Side-chain replacements in a nanobody against bacterial ribonuclease P protein

The target was the protein component of bacterial ribonuclease P, the enzyme that trims the 5′ ends of precursor tRNAs. The site lay where its C-terminal helix and tail meet neighbouring strands and loops.

Target sequence: MIGIKVKGSFRFTKKQRITYPQDFRRVMKLGRRLSSQNFVLFLKRNDHLFHRLGVVIKKEIGPATFRNRMKRYLREFFRLHRHQIKGSYDIILMVKKGCSINRYQEAEEELKKLFVI

Starting nanobody (VHH) sequence: QVQLQESGGGLVQAGGSLRLSCAASGSTDDILSMGWYRQAPGKQRELVAHSNLLGLTYYADSVKGRFTISRDNAKNTVYLQMNSLKPEDTAVYYCNARTVSPRSGLINYWGQGTQVTVSS

This is the structural model for those sequences.
């Protein structure tokens, strides 16, 4: 039996999102970064006692349908796996130009390696 | 190309400690994360611990609280401090580096392994 269940603890609430442009700039400028084939991870410790996620997908990455699909993959990954990431961080995931991801599992495999989970 | 050299294995009594080291050389700028797998006789290789350049870490449930991974980025070296060792920790321990490049994607490099034997 596949054990992925949607629970209240897996909900992705509004306060778990990075929304203000100044917060994006702060994390991207002052945080640490790591690149994989298709993603850039920016990471900055925060004081909220929970992780926050920001997603960056520039229009040049692809058509709106592709960009929206990638946004869903990144948010789904965060919903399902954030409790496996120790600490408390502001997390920005950026999709790189030329991204070749076509399925959630491809994104999940790459992101697990990037987050070491 | 990345070359990995492990050291620090050996024979130790249950309850004892060992510290493994793995030094990376070659194209080390491409390393995303480094860590340790282990393989006991007749079993599949399993992930023990990993650490990325940002300090995020993973530990297998069987070693949590007993093993600690750390990195010395200046020396491109990862360490595995193994405390409270048990006979079931007996295995060959392999250093692993995960690298990424714009053209090649994710590539795993492996050390030759170092034997850890825990006697009762």

All structures and binding effects described here were predicted by computation, and none was measured. Residues were numbered sequentially along each chain, not by an antibody scheme. Each round made replacements in the template, meaning the best design up to that point, and was compared with it.

Round 1. Serine 104 in the binder's CDR3 loop was changed to arginine. The starting design had no reliable pose from which to assign contacts. Carrying this replacement, the binder was predicted to bind better, and it became the template. A pose could now be defined, but Arg104 made no persistent contact with the target, so any benefit was presumably indirect.

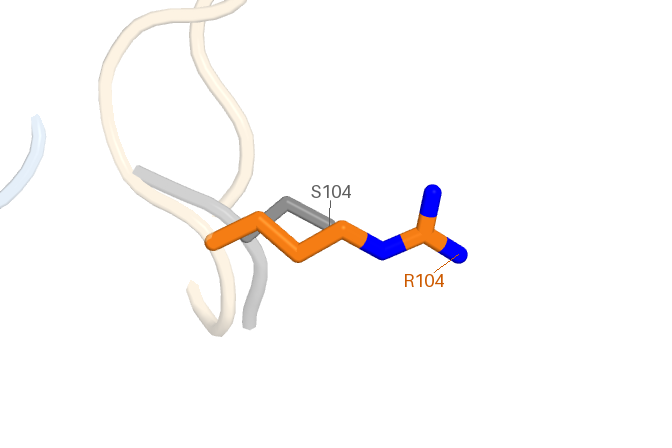
Serine 104 to arginine, with no target residue near enough to draw; close-ups show the old side chain in gray, the new one in orange and target residues in blue. Here and below, any dashes link polar atoms that lie close in one sampled model; some don't hold up in repeat predictions, and the text doesn't count them.

Round 2. Leucine 106 in CDR3, which packed against target Lys113, was changed to threonine. In summary, the prediction was a large setback, and the template was kept. The variant had no dependable pose. Threonine, shorter and more polar, probably could not cover the hydrocarbon stem of the lysine as leucine had.

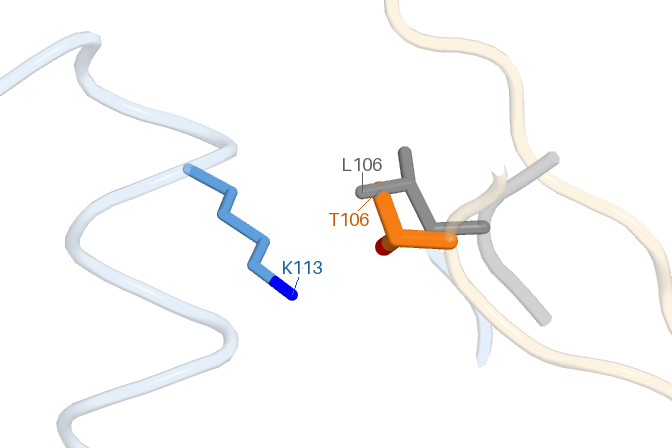
Leucine 106 to threonine, with target Lys113.

Round 3. In CDR2, leucine 56 was changed to phenylalanine and tyrosine 58 to arginine. Leu56 had rested against target Leu43, Tyr89 and Phe115, and Tyr58 against target Val116. Following these replacements, the target was expected to be bound far worse than by the template, and the pair was dropped. No convincing pose emerged. Either change could have disturbed the hydrophobic packing, and this round could not separate them.

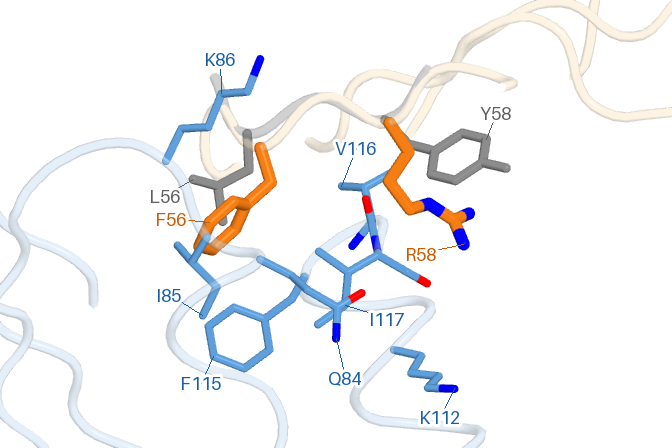
Leucine 56 to phenylalanine and tyrosine 58 to arginine, overlaid on the template's pose, with target residues including Phe115, Val116 and Ile117.

Round 4. Leucine 56 was changed to phenylalanine alone, again at the patch formed by target Leu43, Tyr89 and Phe115. The computed binding call was a large loss, and leucine stayed. The pose was again uncertain, so this replacement was sufficient to account for round 3. Both side chains are hydrophobic, which suggested that the rigid ring was the wrong size or shape for the space.

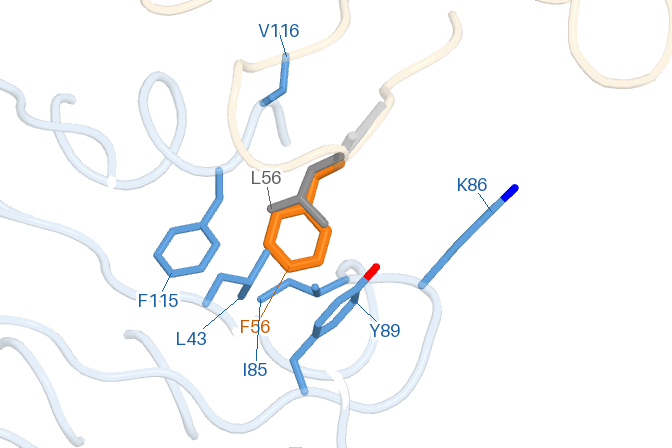
Leucine 56 to phenylalanine, overlaid on the template's pose, with target residues including Leu43, Tyr89 and Phe115.

Round 5. In CDR2, asparagine 52 was changed to arginine and leucine 54 to isoleucine. Asn52 had packed against target Leu34 and Val116 and hydrogen-bonded to the backbone of target Leu114. Leu54 had lain across target Arg32, Arg33, Leu34, Leu41 and Leu43. With both replacements, the binder was predicted to bind far worse, and the template stood. It could not be placed reliably. Arginine may have broken the hydrogen bond, or isoleucine's earlier branching may have spoiled the fit.

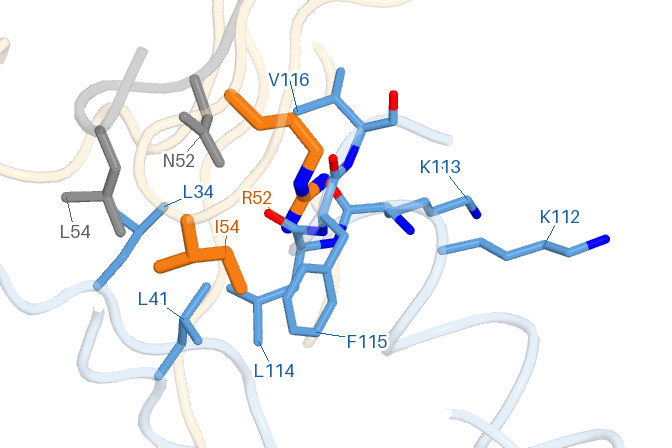
Asparagine 52 to arginine and leucine 54 to isoleucine, overlaid on the template's pose, with target residues including Leu34, Leu41 and Leu114.

Round 6. Leucine 54, seated on the target strands bearing Arg32, Arg33, Leu34, Leu41 and Leu43, was changed to arginine. The modelled result was a large setback, and the replacement was discarded. No well-defined pose remained. A long, charged side chain was probably ill suited to a seat lined with leucines, particularly beside two target arginines.

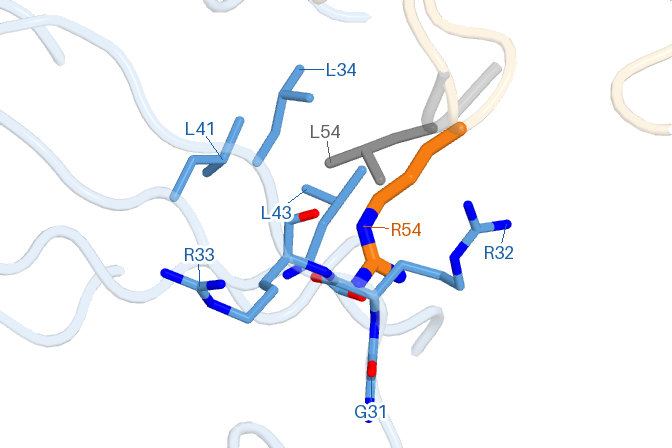
Leucine 54 to arginine, overlaid on the template's pose, with target residues including Arg32, Arg33, Leu34, Leu41 and Leu43.

Round 7. Serine 51 in CDR2, which only grazed target Val116, was changed to glycine. After this replacement, the target was predicted to be bound far worse, so serine was retained. The pose became uncertain. So light a contact hardly explained the result, although glycine may have loosened the segment carrying binder residues 52 to 56.

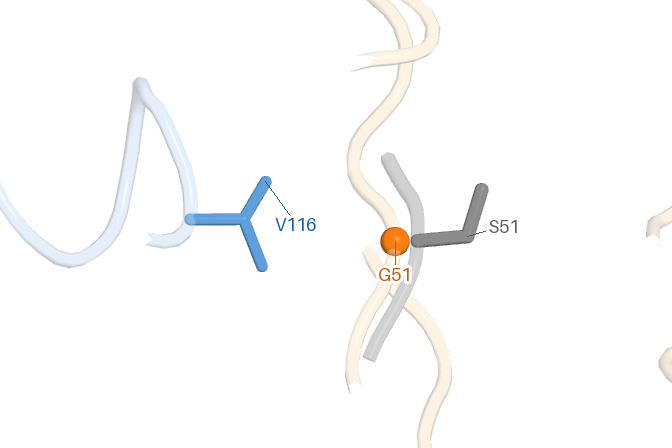
Serine 51 to glycine, overlaid on the template's pose, with target Val116.

Round 8. Glycine 105 in CDR3, in marginal contact with target Gln37, was changed to arginine. The predicted call was a large loss of binding, and the template was unchanged. The variant lacked a credible pose. There may have been no room for a large side chain, or the loop may have needed a backbone shape that glycine adopts most easily.

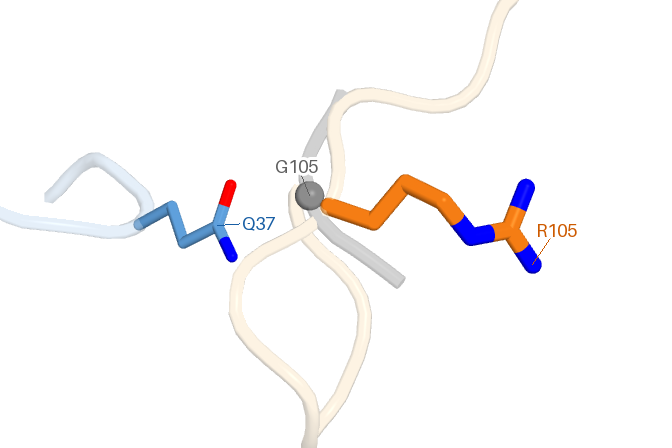
Glycine 105 to arginine, overlaid on the template's pose, with target Gln37.

Round 9. Leucine 53 in CDR2, which packed against target Leu34, was changed to lysine. Carrying lysine, the binder was predicted to bind better than the template and succeeded it. Lys53 kept the Leu34 contact and added a backbone hydrogen bond with target Arg32. Its hydrocarbon stem apparently stood in for leucine, and a small shift of the loop may have allowed the new bond.

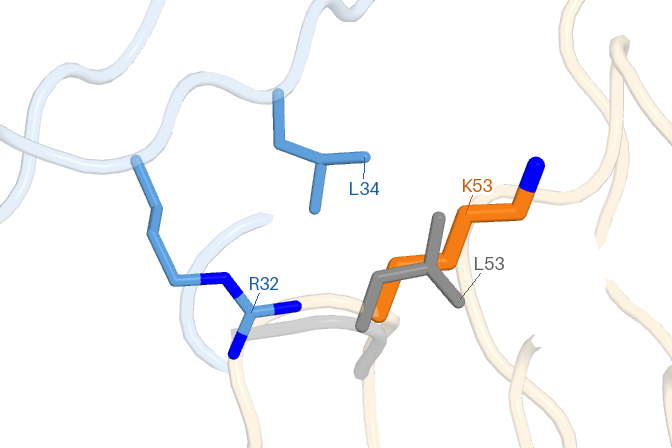
Leucine 53 to lysine, with target Arg32 and Leu34.

Round 10. Threonine 57 in CDR2, which brushed target Val116, was changed to isoleucine. The prediction amounted to a setback, and threonine was kept. Ile57 touched Val116 just as lightly. Elsewhere, binder Val100 lost its packing against target Gln37, and binder Arg98 no longer lay close to the like-charged target Lys113. The added hydrocarbon thus brought no new packing, and a shift of CDR3 may have cost more than any relief from repulsion.

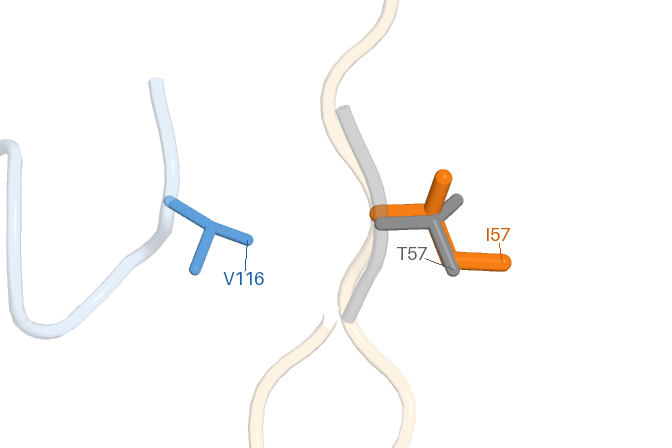
Threonine 57 to isoleucine, with target Val116.

Round 11. Asparagine 52, which in this template packed against target Leu34 and hydrogen-bonded to the target Leu114 backbone, was changed to phenylalanine. Following the replacement, the target was expected to be bound far worse, and asparagine stayed. No trustworthy pose was found. A phenyl ring cannot supply that hydrogen bond and, like arginine in round 5, was probably too bulky.

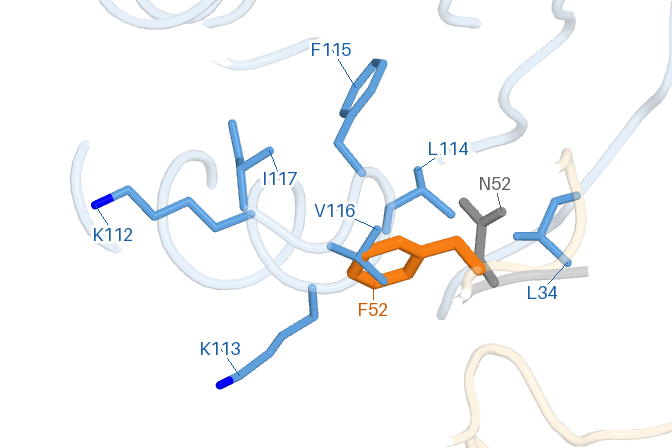
Asparagine 52 to phenylalanine, overlaid on the template's pose, with target residues including Leu34, Leu114 and Val116.

Round 12. Isoleucine 31 in CDR1 was changed to arginine and proline 102 in CDR3 to isoleucine. They had lightly touched target Leu34 and Gln37, respectively. The computed call for the pair was a large loss, and neither was adopted. The binder had no settled pose. A charge near Leu34 or the removal of proline's restraint on CDR3 could have been responsible.

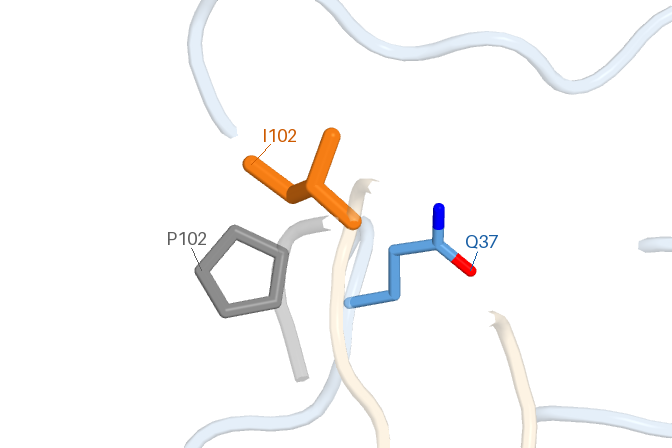
Proline 102 to isoleucine, overlaid on the template's pose, with target Gln37.

Round 13. Glycine 105, still at the fringe of target Gln37, was changed to phenylalanine. With this replacement, the binder was predicted to bind far worse than the template, which was retained. The pose was again unreliable. An aromatic and a charged side chain had now fared alike here, pointing to size or backbone geometry as the likely constraint.

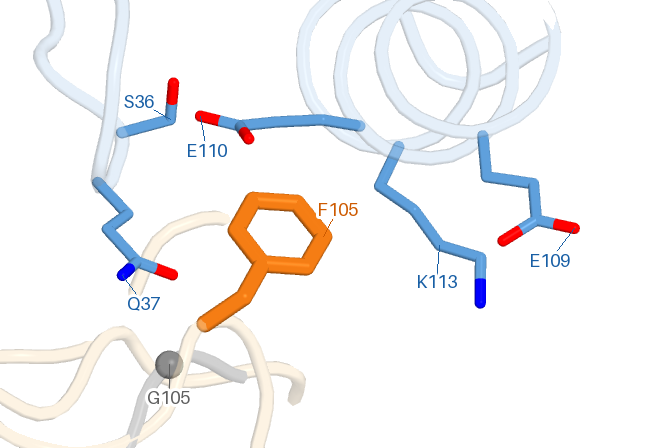
Glycine 105 to phenylalanine, with target residues including Ser36, Gln37 and Lys113.

Round 14. Leucine 32 in CDR1 was changed to phenylalanine and leucine 54 in CDR2 to alanine. Leu32 had packed against target Leu34, Lys113 and Leu114, and Leu54 against target residues 32 to 34, Leu41 and Leu43. The modelled outcome was a large setback, and both leucines were kept. No secure pose was obtained. Alanine probably left a gap and phenylalanine may have crowded its neighbours, but their effects were not isolated.

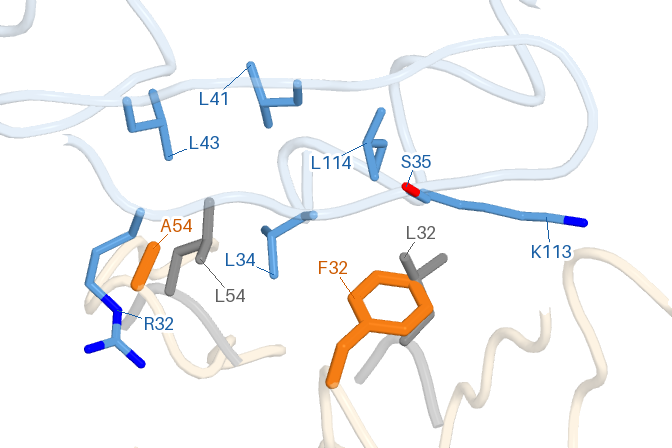
Leucine 32 to phenylalanine and leucine 54 to alanine, with target residues including Leu34, Leu41, Leu43 and Leu114.

Round 15. Leucine 54, with the same contacts on the target strands, was changed to aspartate. Afterwards, the target was predicted to be bound far worse, and the template stood. The variant could not be positioned with confidence. Although aspartate might have paired with target Arg32 or Arg33, neither charge had been tolerated here, suggesting that nonpolar packing mattered most.

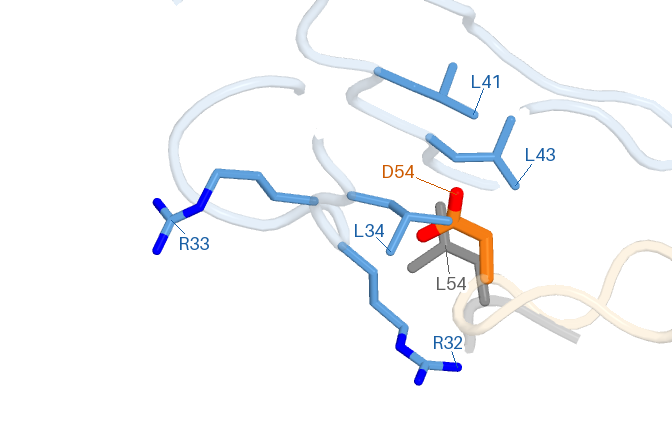
Leucine 54 to aspartate, overlaid on the template's pose, with target Arg32, Arg33, Leu34, Leu41 and Leu43.

Round 16. Isoleucine 31 in CDR1, which skimmed target Leu34, was changed to leucine. The predicted binding call was a gain, and the variant became the template. Leu31 touched Leu34 just as lightly, so the contacts did not explain the result. The altered branching may have suited the conformation of CDR1.

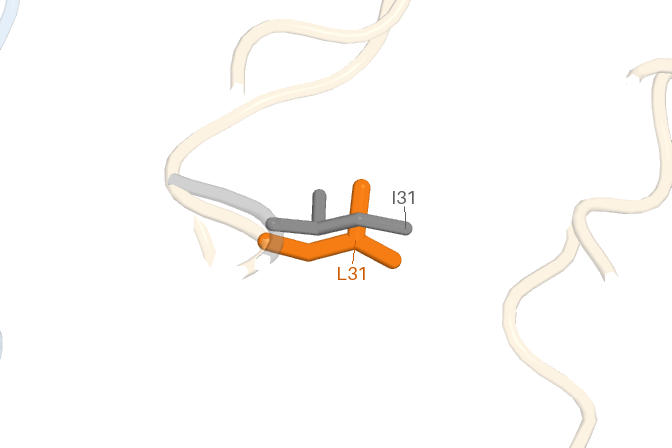
Isoleucine 31 to leucine, with no target residue near enough to draw.

Round 17. Tyrosine 58 in CDR2 was changed to lysine and threonine 99 in CDR3 to valine. Tyr58 had packed against target Val116, whereas Thr99 had no lasting target contact. Carrying both, the binder was predicted to bind better, and it became the template. Lys58 packed against target Val116 and Ile117, binder Asn52 regained its contact with Val116, and Val99 made no stable contact. The flexible lysine may have followed the target's tail more closely, but valine could also have helped by steadying CDR3, so neither could be credited alone.

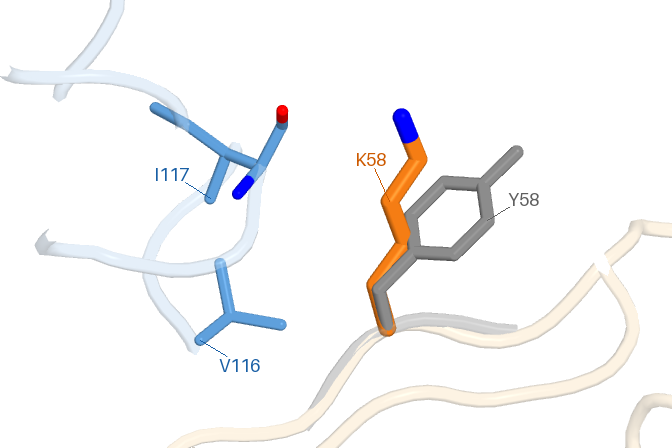
Tyrosine 58 to lysine, with target Val116 and Ile117.

Round 18. In CDR3, arginine 98 was changed to phenylalanine and proline 102 to arginine. Arg98 had made glancing contact with target Lys113, and Pro102 had a backbone hydrogen bond with target Gln37. Overall, the prediction was a setback, and the pair was rejected. Phe98 packed against Lys113, but Arg102 only grazed Gln37, without the hydrogen bond. Losing that bond and proline's rigidity may have outweighed the new packing, although neither replacement was tested alone.

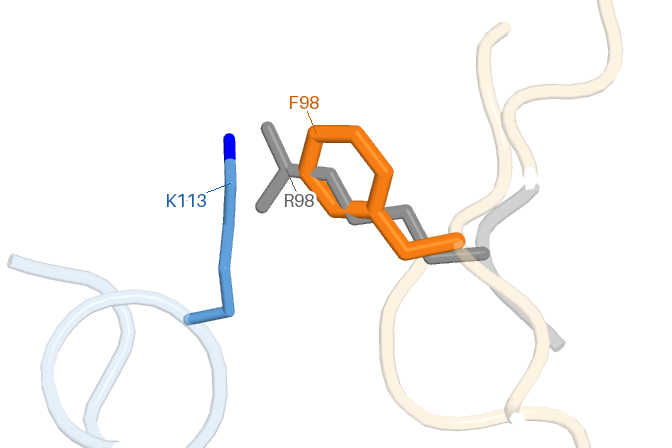
Arginine 98 to phenylalanine, with target Lys113.

Round 19. Arginine 103 in CDR3, which lightly touched target Gln37, was changed to leucine. Following this replacement, the target was expected to be bound far worse, and arginine was retained. Leu103 had no consistent target contact. The small contact lost did not account for so large an effect; an exposed hydrophobic side chain may have unsettled the loop.

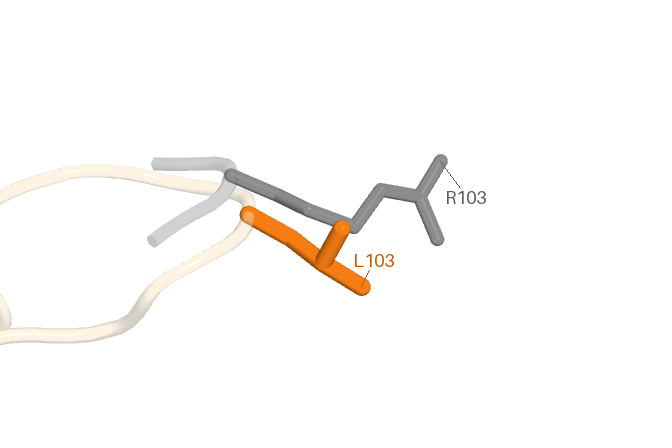
Arginine 103 to leucine, with no target residue near enough to draw.

The best design was that of round 17, carrying Leu31, Lys53, Lys58, Val99 and Arg104. It had a confidently modelled interface and was predicted to bind far better than the starting nanobody.

Final sequence: QVQLQESGGGLVQAGGSLRLSCAASGSTDDLLSMGWYRQAPGKQRELVAHSNKLGLTKYADSVKGRFTISRDNAKNTVYLQMNSLKPEDTAVYYCNARVVSPRRGLINYWGQGTQVTVSS

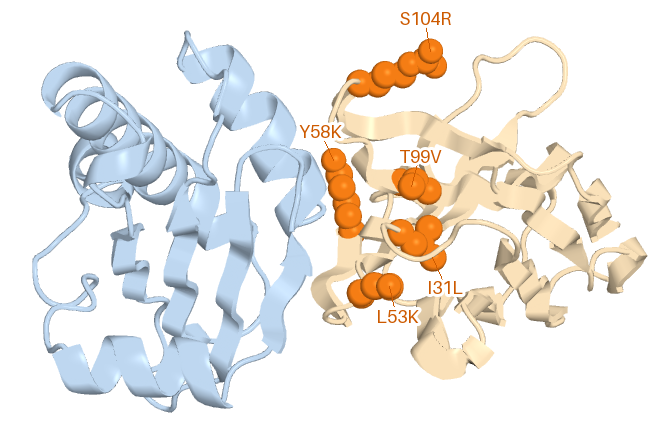
The whole final complex, with the target in pale blue, the binder in pale orange and the side chains that differ from the start as orange spheres.

The predictions favored an interface centred on CDR2 and built on closely fitted aliphatic side chains. Leucine was preferred at binder position 54, over the target strands bearing Leu34, Leu41 and Leu43, and at 56, against target Leu43, Tyr89 and Phe115. Position 52 favored a compact asparagine able to hydrogen-bond to the target Leu114 backbone. Lysines suited position 53, beside target Arg32 and Leu34, and position 58, along target Val116 and Ile117, although the latter was tested only alongside Val99. Around this core, binder Leu32 covered target Leu34 and Leu114, and binder Leu106 lay on target Lys113, while binder Val100 and Pro102 met the target loop at Gln37.

The predictions disfavored charge at binder position 54, aromatic rings at 52 and 56, threonine at 106, isoleucine at 57 and large side chains at 105. They also favored keeping Ser51 and Arg103 and adopting Leu31 and Arg104, all of which had little or no target contact and may have acted by shaping the binding loops.